Side-chain changes in a nanobody designed against an ArsR family regulator

The starting design is a 120-residue nanobody with no reliably predicted way of sitting on its target, a bacterial transcriptional regulator of the ArsR family. All structures and binding outcomes here are computed, and none has been checked by experiment.

Target sequence: MPDDEGHPTVEEMELGPVLAALADPLRRRVVRELAAAPDGTARTCSSFGLPVSKATVTHHFRALREAGLVQQVSRGNSRMATLRRADVEQRFPGLLGIVAAEREK

Starting nanobody: EVQLVESGGGLVQPGGSLTLSCAASGSTFNVLLFAWYRQAPGKKRELVAGIFSNGLTFYMDSVKGRFTISRDNAKNSVYLQMNSLRAEDTAVYYCAAYEIRGHDYVEVYWGQGTLVTVSS

Computed backbone of the complex, before any changes:
């Protein structure tokens, strides 16, 4: 079962939901930026500058969180996101490298 | 909608090789990933390897270095070359296609499977 914040365990991560979370180009951009940053980098959801409403930003990070791609925690009035790099690599070796290699259009 | 038909399964001795084929038909424009899964008796279906529409591939650790996934876009087919086969590779092998259907939705399509038996 996922934890209280809706983060699946490594064993609960499935390829279908992960690919569904990565279907959107903005969510891919978020993952790509976190993958390119030092391991453990945490950023507020707003720091990615996504050109969409706040409600849509919330939806994007929920999709990433529930698929197991990001760890998300609240800090004051902000939510911080970090890549679950080790977990994703354990479950799907090489997948993050593919996302990181995608060129922006 | 995507239809998938696997072929190439059979009986092979340990250390042997086998090539599986997956013929795709229907609209594949939005297929993000083709993957091979396998299911041994009494076990869960497990991911083996995948190939993205951009040609990049990934493999589970249990098959890395022994199996190669490839795609022939002209024939709309995906292949799994299996070398150095072991008894634990015995399973029904399934081809899967993951089609992007929207910003939050990926549809998965399955073939009916092809049996690979690795036995003396």
């Amino acid at each position: 079962m996922p934890d209280d914040e809706g983060h699946p365990t490594v064993e609960e991560m499935e390829l279908g939901p992960v690919l569904a979370a990565l279907a959107d180009p903005l969510r891919r951009r978020v993952v790509r930026e976190l993958a390119a940053a030092p391991d453990g980098t945490a950023r507020t959801c707003s720091s990615f500058g996504l050109p969409v409403s706040k409600a849509t930003v919330t939806h994007h990070f929920r999709a990433l969180r529930e698929a197991g791609l990001v760890q998300q925690v609240s800090r004051g009035n902000s939510r911080m996101a970090t890549l679950r790099r080790a977990d994703v690599e354990q479950r799907f070796p090489g997948l993050l490298g593919i996302v990181a290699a995608e060129r922006e259009k | 909608e995507v239809q998938l038909v696997e072929s190439g399964g059979g009986l092979v001795q340990p250390g042997g090789s086998l090539t599986l084929s997956c013929a795709a038909s229907g609209s594949t424009f939005n297929v993000l990933l083709f993957a091979w899964y396998r299911q041994a008796p009494g076990k869960k279906r497990e991911l083996v390897a995948g190939i993205f529409s951009n040609g990049l591939t990934f493999y589970m650790d249990s098959v890395k270095g022994r199996f190669t996934i490839s795609r022939d876009n002209a024939k709309n087919s995906v292949y799994l070359q299996m070398n150095s086969l072991r008894a634990e590779d015995t399973a029904v092998y399934y081809c899967a296609a993951y089609e992007i259907r929207g910003h939050d939705y990926v549809e998965v399509y399955w073939g009916q499977g092809t049996l690979v038996t690795v036995s003396s």

Residues are numbered sequentially along each chain, not by an antibody scheme. Each trial makes a change to the best design so far, called the parent, and is judged against it.

1. What does F52L do in the nanobody's CDR2 loop? Predicted binding is weaker, so Phe52 stays. Leucine keeps the position hydrophobic but gives up the broad, flat face of an aromatic ring. That surface may matter, although neither design is placed on the target reliably enough to identify a lost contact.

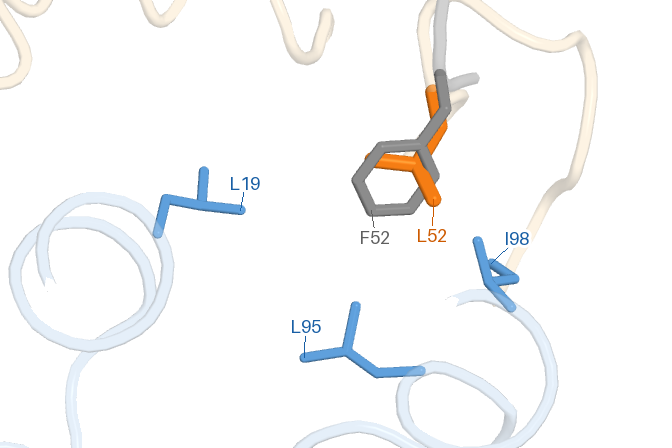
F52L with target Leu19, Leu95 and Ile98, showing the old side chain in gray, the new one in orange and target residues in blue. Here and below, any dashes link polar atoms that lie close in one sampled model; the text counts only contacts that most of the models share.

2. How does V106L, a longer aliphatic side chain in CDR3, compare? It ranks worse, and the parent keeps Val106. Leucine adds a carbon and moves the branch point away from the backbone. With the binding arrangement uncertain both before and after, contacts cannot tell us which difference matters.

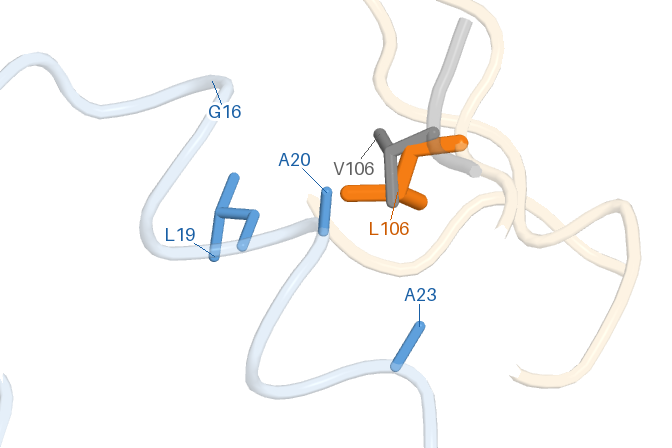
V106L with target Gly16, Leu19, Ala20 and Ala23.

3. What follows from L32I, which exchanges one isomer for another in CDR1? Predicted affinity increases, and this variant becomes the parent. The design with Leu32 has no dependable placement, whereas Ile32 now rests against Leu19 on a target helix. Since the two side chains are equal in size and similarly hydrophobic, shape is the likely cause: branching next to the backbone may suit the loop or the fit against Leu19.

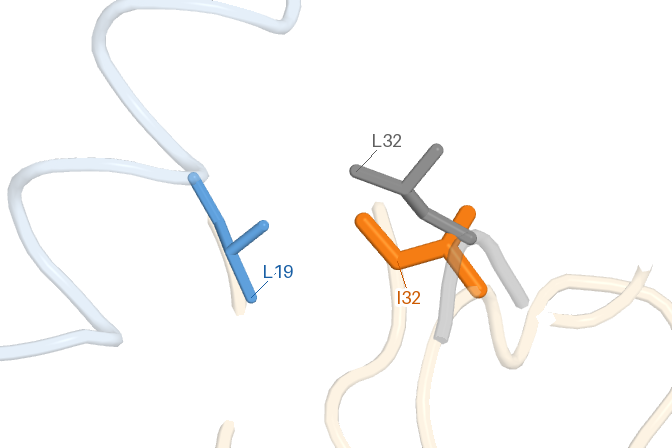
L32I with target Leu19.

4. Suppose F58N puts a small amide in place of a CDR2 ring: what then? Predicted binding is much weaker, and the change is dropped. The nanobody's Phe58 only grazes target Leu15 and Pro93, yet with asparagine the complex is no longer well defined. Those neighbors are nonpolar, so an amide beside them might shed water without finding hydrogen bonds in return.

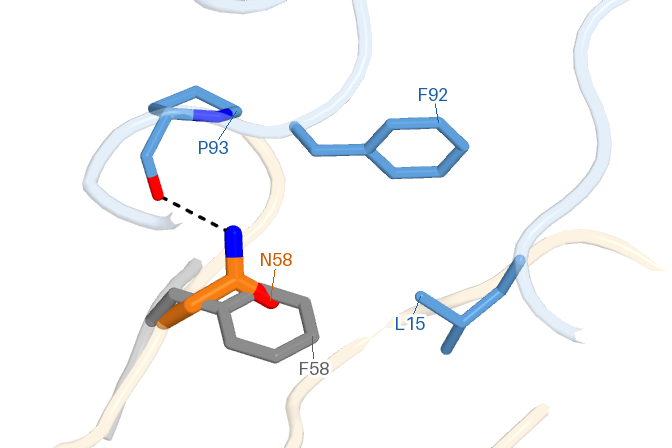
F58N with target Leu15, Phe92 and Pro93.

5. What comes of H103K, which places a positive charge in CDR3? It is expected to reduce affinity, so His103 remains. In the parent, this residue makes a backbone hydrogen bond to target Arg27; the lysine variant cannot be placed with confidence. A long, flexible cation may be uncomfortable near that arginine, though there is no reliable structure to confirm it.

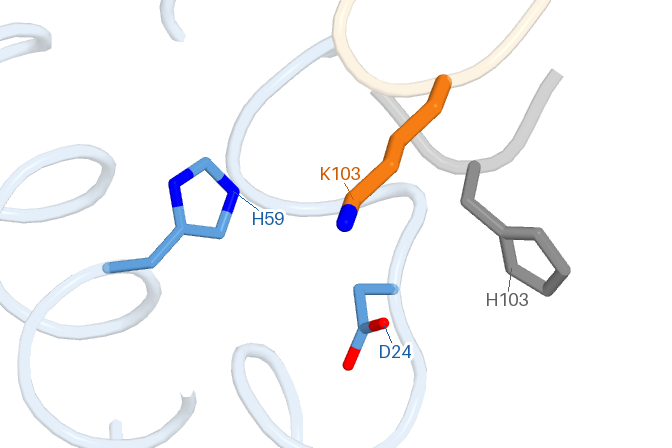
H103K with target Asp24 and His59.

6. How does V106I fare, keeping valine's branch point while adding a carbon? Predicted affinity decreases, and valine is retained. The nanobody's Val106 nestles against Leu19 and Ala20 of the target helix, while isoleucine leaves the binding arrangement uncertain. Taken with the leucine variant, this suggests that the position is sensitive to extra bulk wherever the branch falls.

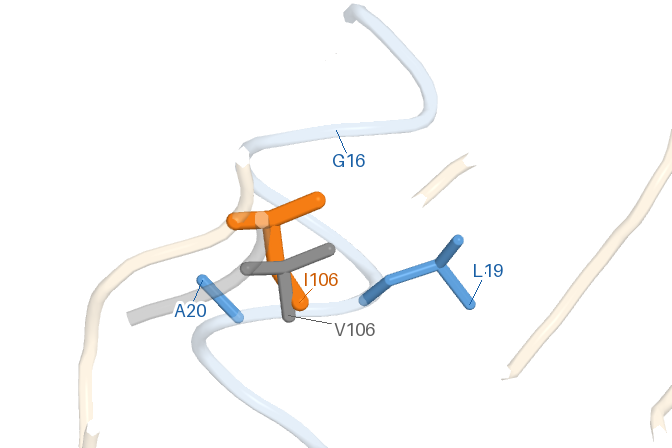
V106I with target Gly16, Leu19 and Ala20.

7. What happens when D104L trades a CDR3 carboxylate for a hydrocarbon of similar shape? The change is predicted to be severely damaging and is not kept. The nanobody's Asp104 forms a salt bridge with target Arg27 and a hydrogen bond with target His59. Leucine's side chain can make neither, which plausibly explains why the variant has no well-defined place on the target.

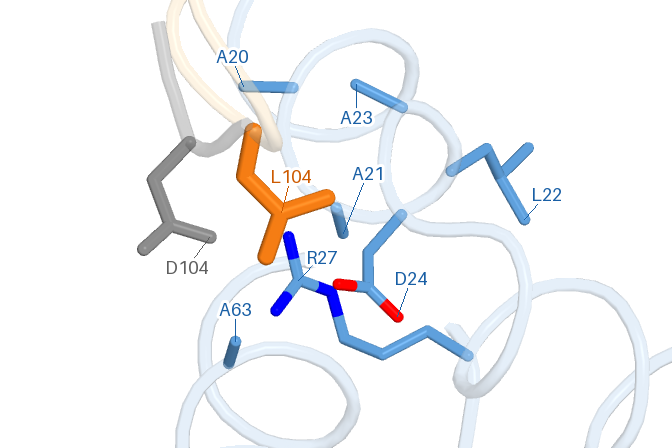
D104L, laid onto the parent's pose, with target Ala20, Ala21, Leu22, Ala23, Asp24, Arg27 and Ala63.

8. Where does L56A, which trims a CDR2 side chain to a methyl group, leave the design? Predicted binding is much stronger, and Ala56 joins Ile32 in the parent. Both leucine and alanine lie against target Ile98, so the contacts alone do not explain the gain. Perhaps the methyl group supplies enough nonpolar contact while letting the loop settle with less crowding.

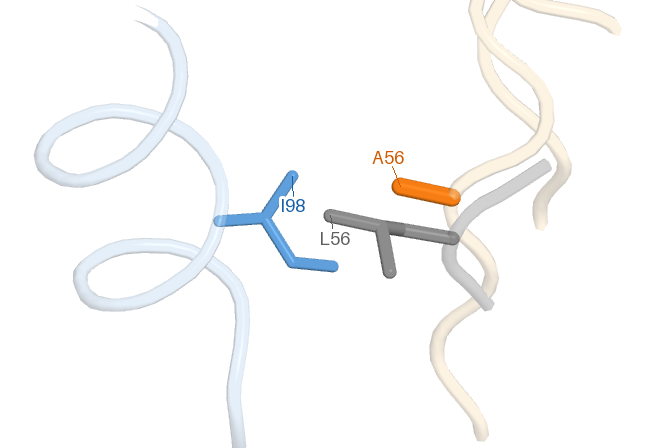
L56A with target Ile98.

9. And if L33W brings a large aromatic group into CDR1? The variant ranks far worse, leaving Leu33 in place. That leucine sits against target Leu15 and Leu19, one helical turn apart, whereas tryptophan gives no trustworthy arrangement of the complex. The rigid indole is probably too bulky for a spot that leucine already fills.

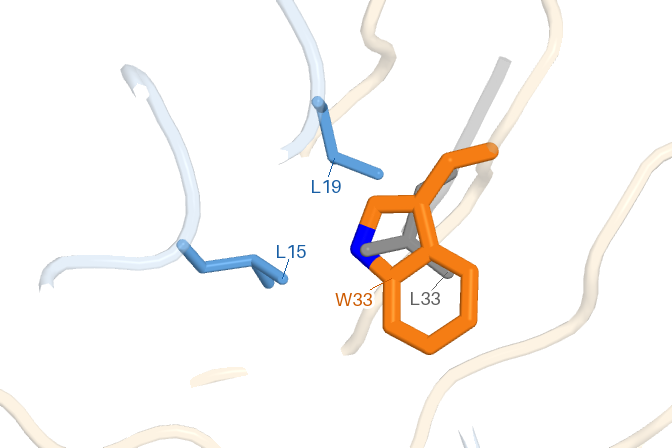
L33W with target Leu15 and Leu19.

10. What is the effect of H103S, a small hydroxyl in place of the CDR3 imidazole? It is predicted to be tolerated, ranking about level with the parent, which keeps histidine. His103 in this parent has a hydrogen bond to target Asp24 as well as the backbone bond to Arg27. Serine loses the former and preserves the latter, suggesting that the Asp24 bond contributes little on balance.

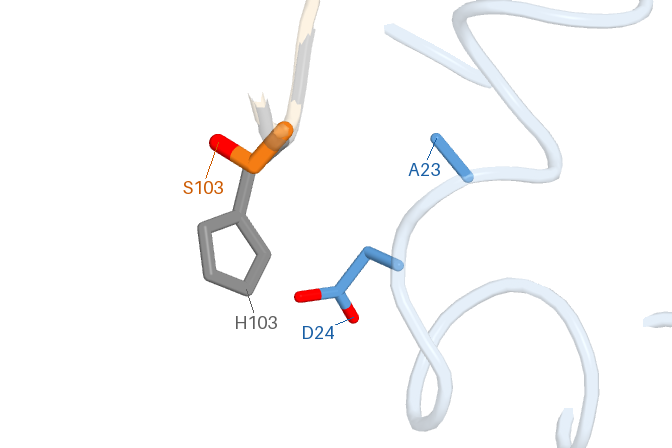
H103S with target Ala23 and Asp24.

11. How does CDR2 respond to F58L, from aromatic to aliphatic? The change is expected to enhance affinity and is carried forward. In the current parent, Phe58 presses against target Leu15 and Ile98; Leu58 only brushes Pro93 and Leu95. Lighter contact does not itself explain an improvement. Considered alongside asparagine, the result may mean that this position needs nonpolar character but accommodates leucine more easily than a ring.

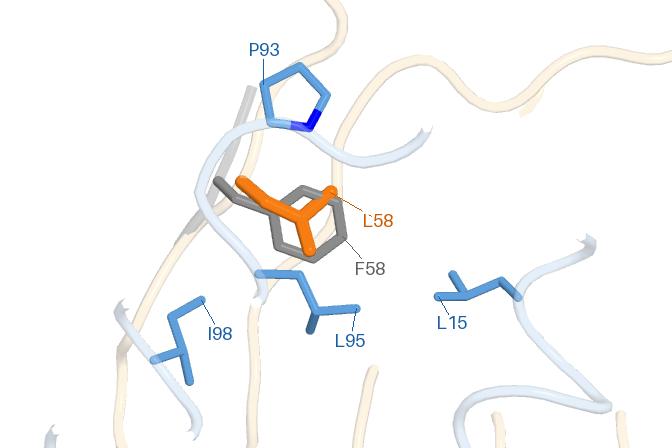
F58L with target Leu15, Pro93, Leu95 and Ile98.

12. What about D104Y, with an aromatic ring and a hydroxyl in place of the acid? Predicted affinity decreases, so Asp104 stays. Tyrosine leans against target Asp24, but the salt bridge to Arg27 and the hydrogen bond to His59 are gone. The new surface contact apparently falls short of replacing those polar interactions.

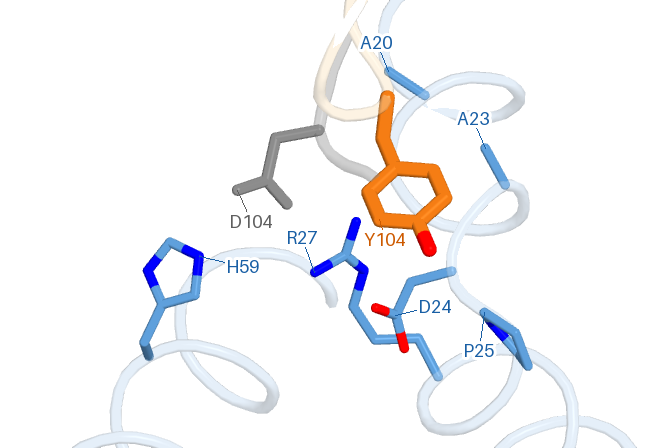
D104Y with target Ala20, Ala23, Asp24, Pro25, Arg27 and His59.

13. What results when G102S gives a CDR3 glycine a side chain? This is predicted to be advantageous, and Ser102 enters the parent. Like glycine, serine makes only glancing contact with target Ala23, but the nanobody's neighboring His103 gains contact with target Pro25. Serine allows fewer backbone conformations than glycine, so the benefit may come indirectly, through the shape of the loop.

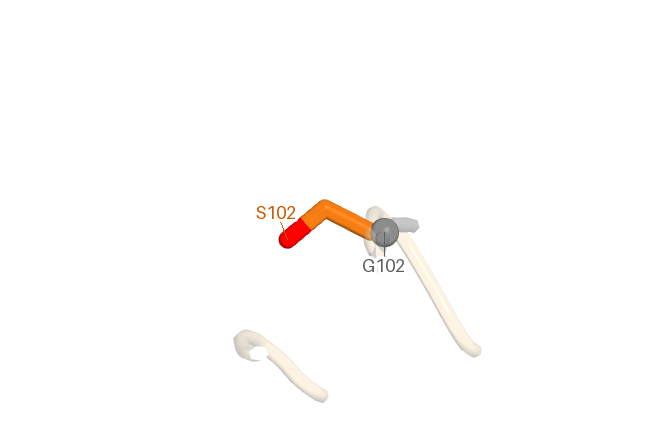
G102S, with no target residue close enough to be drawn.

14. Where does D104T rank, with a side chain that is small and polar but neutral? It ranks far worse and is set aside. Threonine merely skims target Ala20 and Arg27, losing aspartate's salt bridge to Arg27 and its hydrogen bond to His59. Aliphatic, aromatic and small polar replacements all trail aspartate, which points to the carboxylate as the important feature.

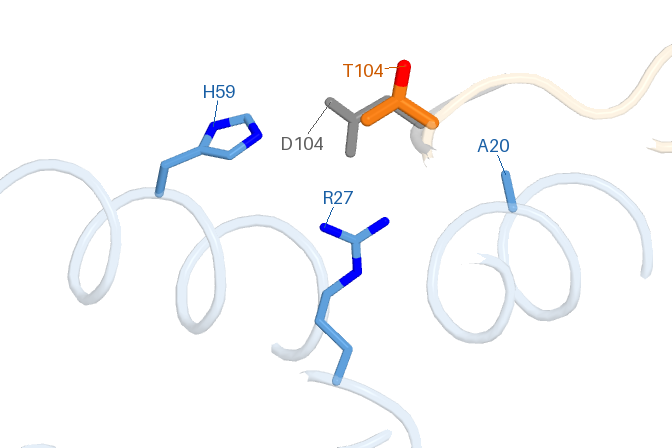
D104T with target Ala20, Arg27 and His59.

15. What does V106W do with an indole beside the target helix? Predicted affinity decreases sharply, and Val106 is retained. Tryptophan keeps valine's contact with target Ala20 and reaches Gly16 and Pro17, but gives up Leu19. Elsewhere, the nanobody's Ile100 picks up Leu19 and its His103 loses target Pro25. The bulk seems to rearrange CDR3, consistent with every larger residue tried here ranking below valine.

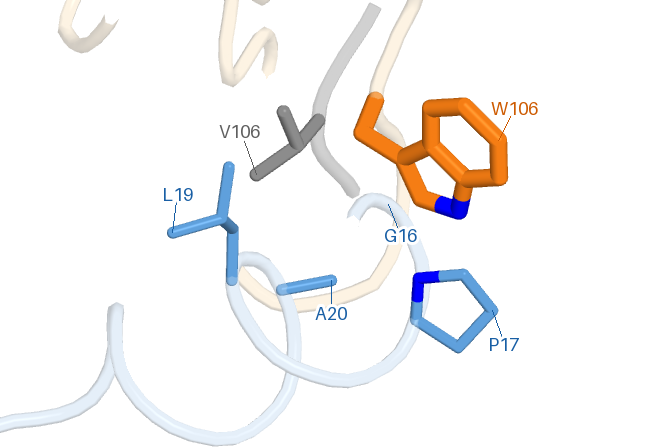
V106W with target Gly16, Pro17, Leu19 and Ala20.

16. How does a negative charge, introduced by H103D, play out? Predicted binding is weaker, and histidine stays. The backbone hydrogen bond to target Arg27 survives, but His103's hydrogen bond to Asp24 and its close fit against Asp24 and Pro25 are lost. The new carboxylate lies near that of target Asp24, where repulsion is likely. With lysine also unfavorable and serine tolerated, a neutral side chain appears to suit this spot between opposite charges.

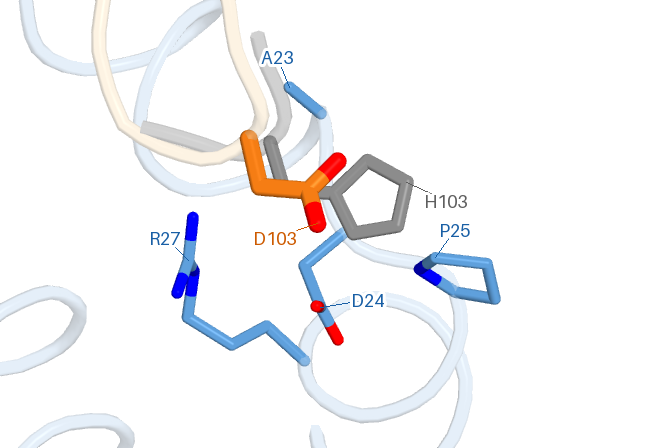
H103D with target Ala23, Asp24, Pro25 and Arg27.

17. What happens when Y98N replaces a CDR3 phenol with an amide? It is expected to reduce affinity greatly, so the parent stands. The nanobody's Tyr98 covers target Leu15, Gly16 and Leu19, while asparagine reaches only Leu19; its His103 also loses contact with target Pro25. Glycine leaves an open patch on a helix, which a broad ring can probably cover far better than a short polar group.

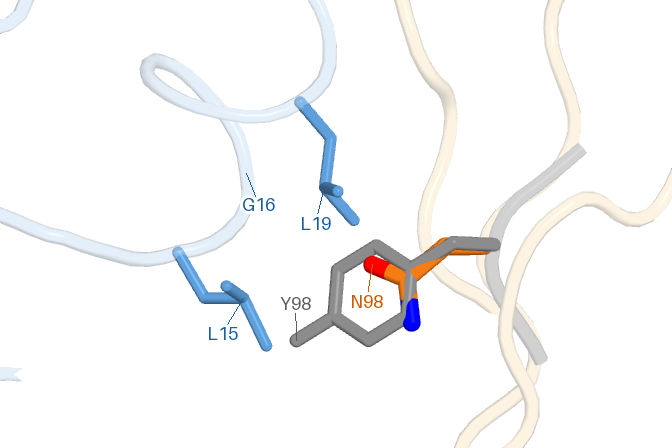
Y98N with target Leu15, Gly16 and Leu19.

The best design of the series carries L32I, L56A, F58L and G102S. It ranks far better than the start, and its interface is predicted with confidence.

Final nanobody: EVQLVESGGGLVQPGGSLTLSCAASGSTFNVILFAWYRQAPGKKRELVAGIFSNGATLYMDSVKGRFTISRDNAKNSVYLQMNSLRAEDTAVYYCAAYEIRSHDYVEVYWGQGTLVTVSS

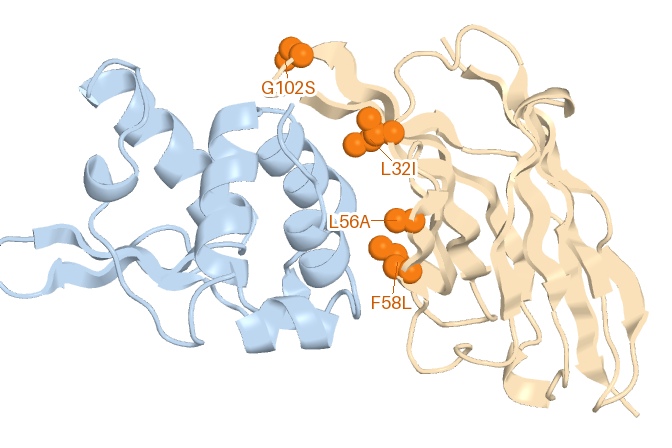
The whole final complex, with the target in pale blue, the nanobody in pale orange and the side chains that differ from the start as orange spheres.

What, then, does this target want from a binder? The predictions favor a closely fitted nonpolar surface over its Leu15, Gly16, Leu19 and Ala20, supplied by the nanobody's Ile32, Leu33, Tyr98 and Val106. Shape and size matter here: isoleucine is preferred at 32, a medium aliphatic residue at 33, a ring at 98 and compact valine at 106.

CDR2 extends that surface. Aromatic Phe52 meets target Leu19, Leu95 and Ile98, while small Ala56 and aliphatic Leu58 both rest against Ile98 in the final model. From the framework, Leu47 contacts target Leu15 and Phe92, and Met60 contacts Phe92 and Pro93, though no trial tests either position.

At the polar part of the site, the predictions favor aspartate at nanobody position 104, paired with target Arg27 and His59. Beside it they favor a neutral polar residue such as histidine or serine at 103, and serine over glycine at 102. They argue against tryptophan at 33, extra bulk at 106, leucine at 52 or 56, a small amide at 58 or 98, either charge at 103, and loss of the carboxylate at 104.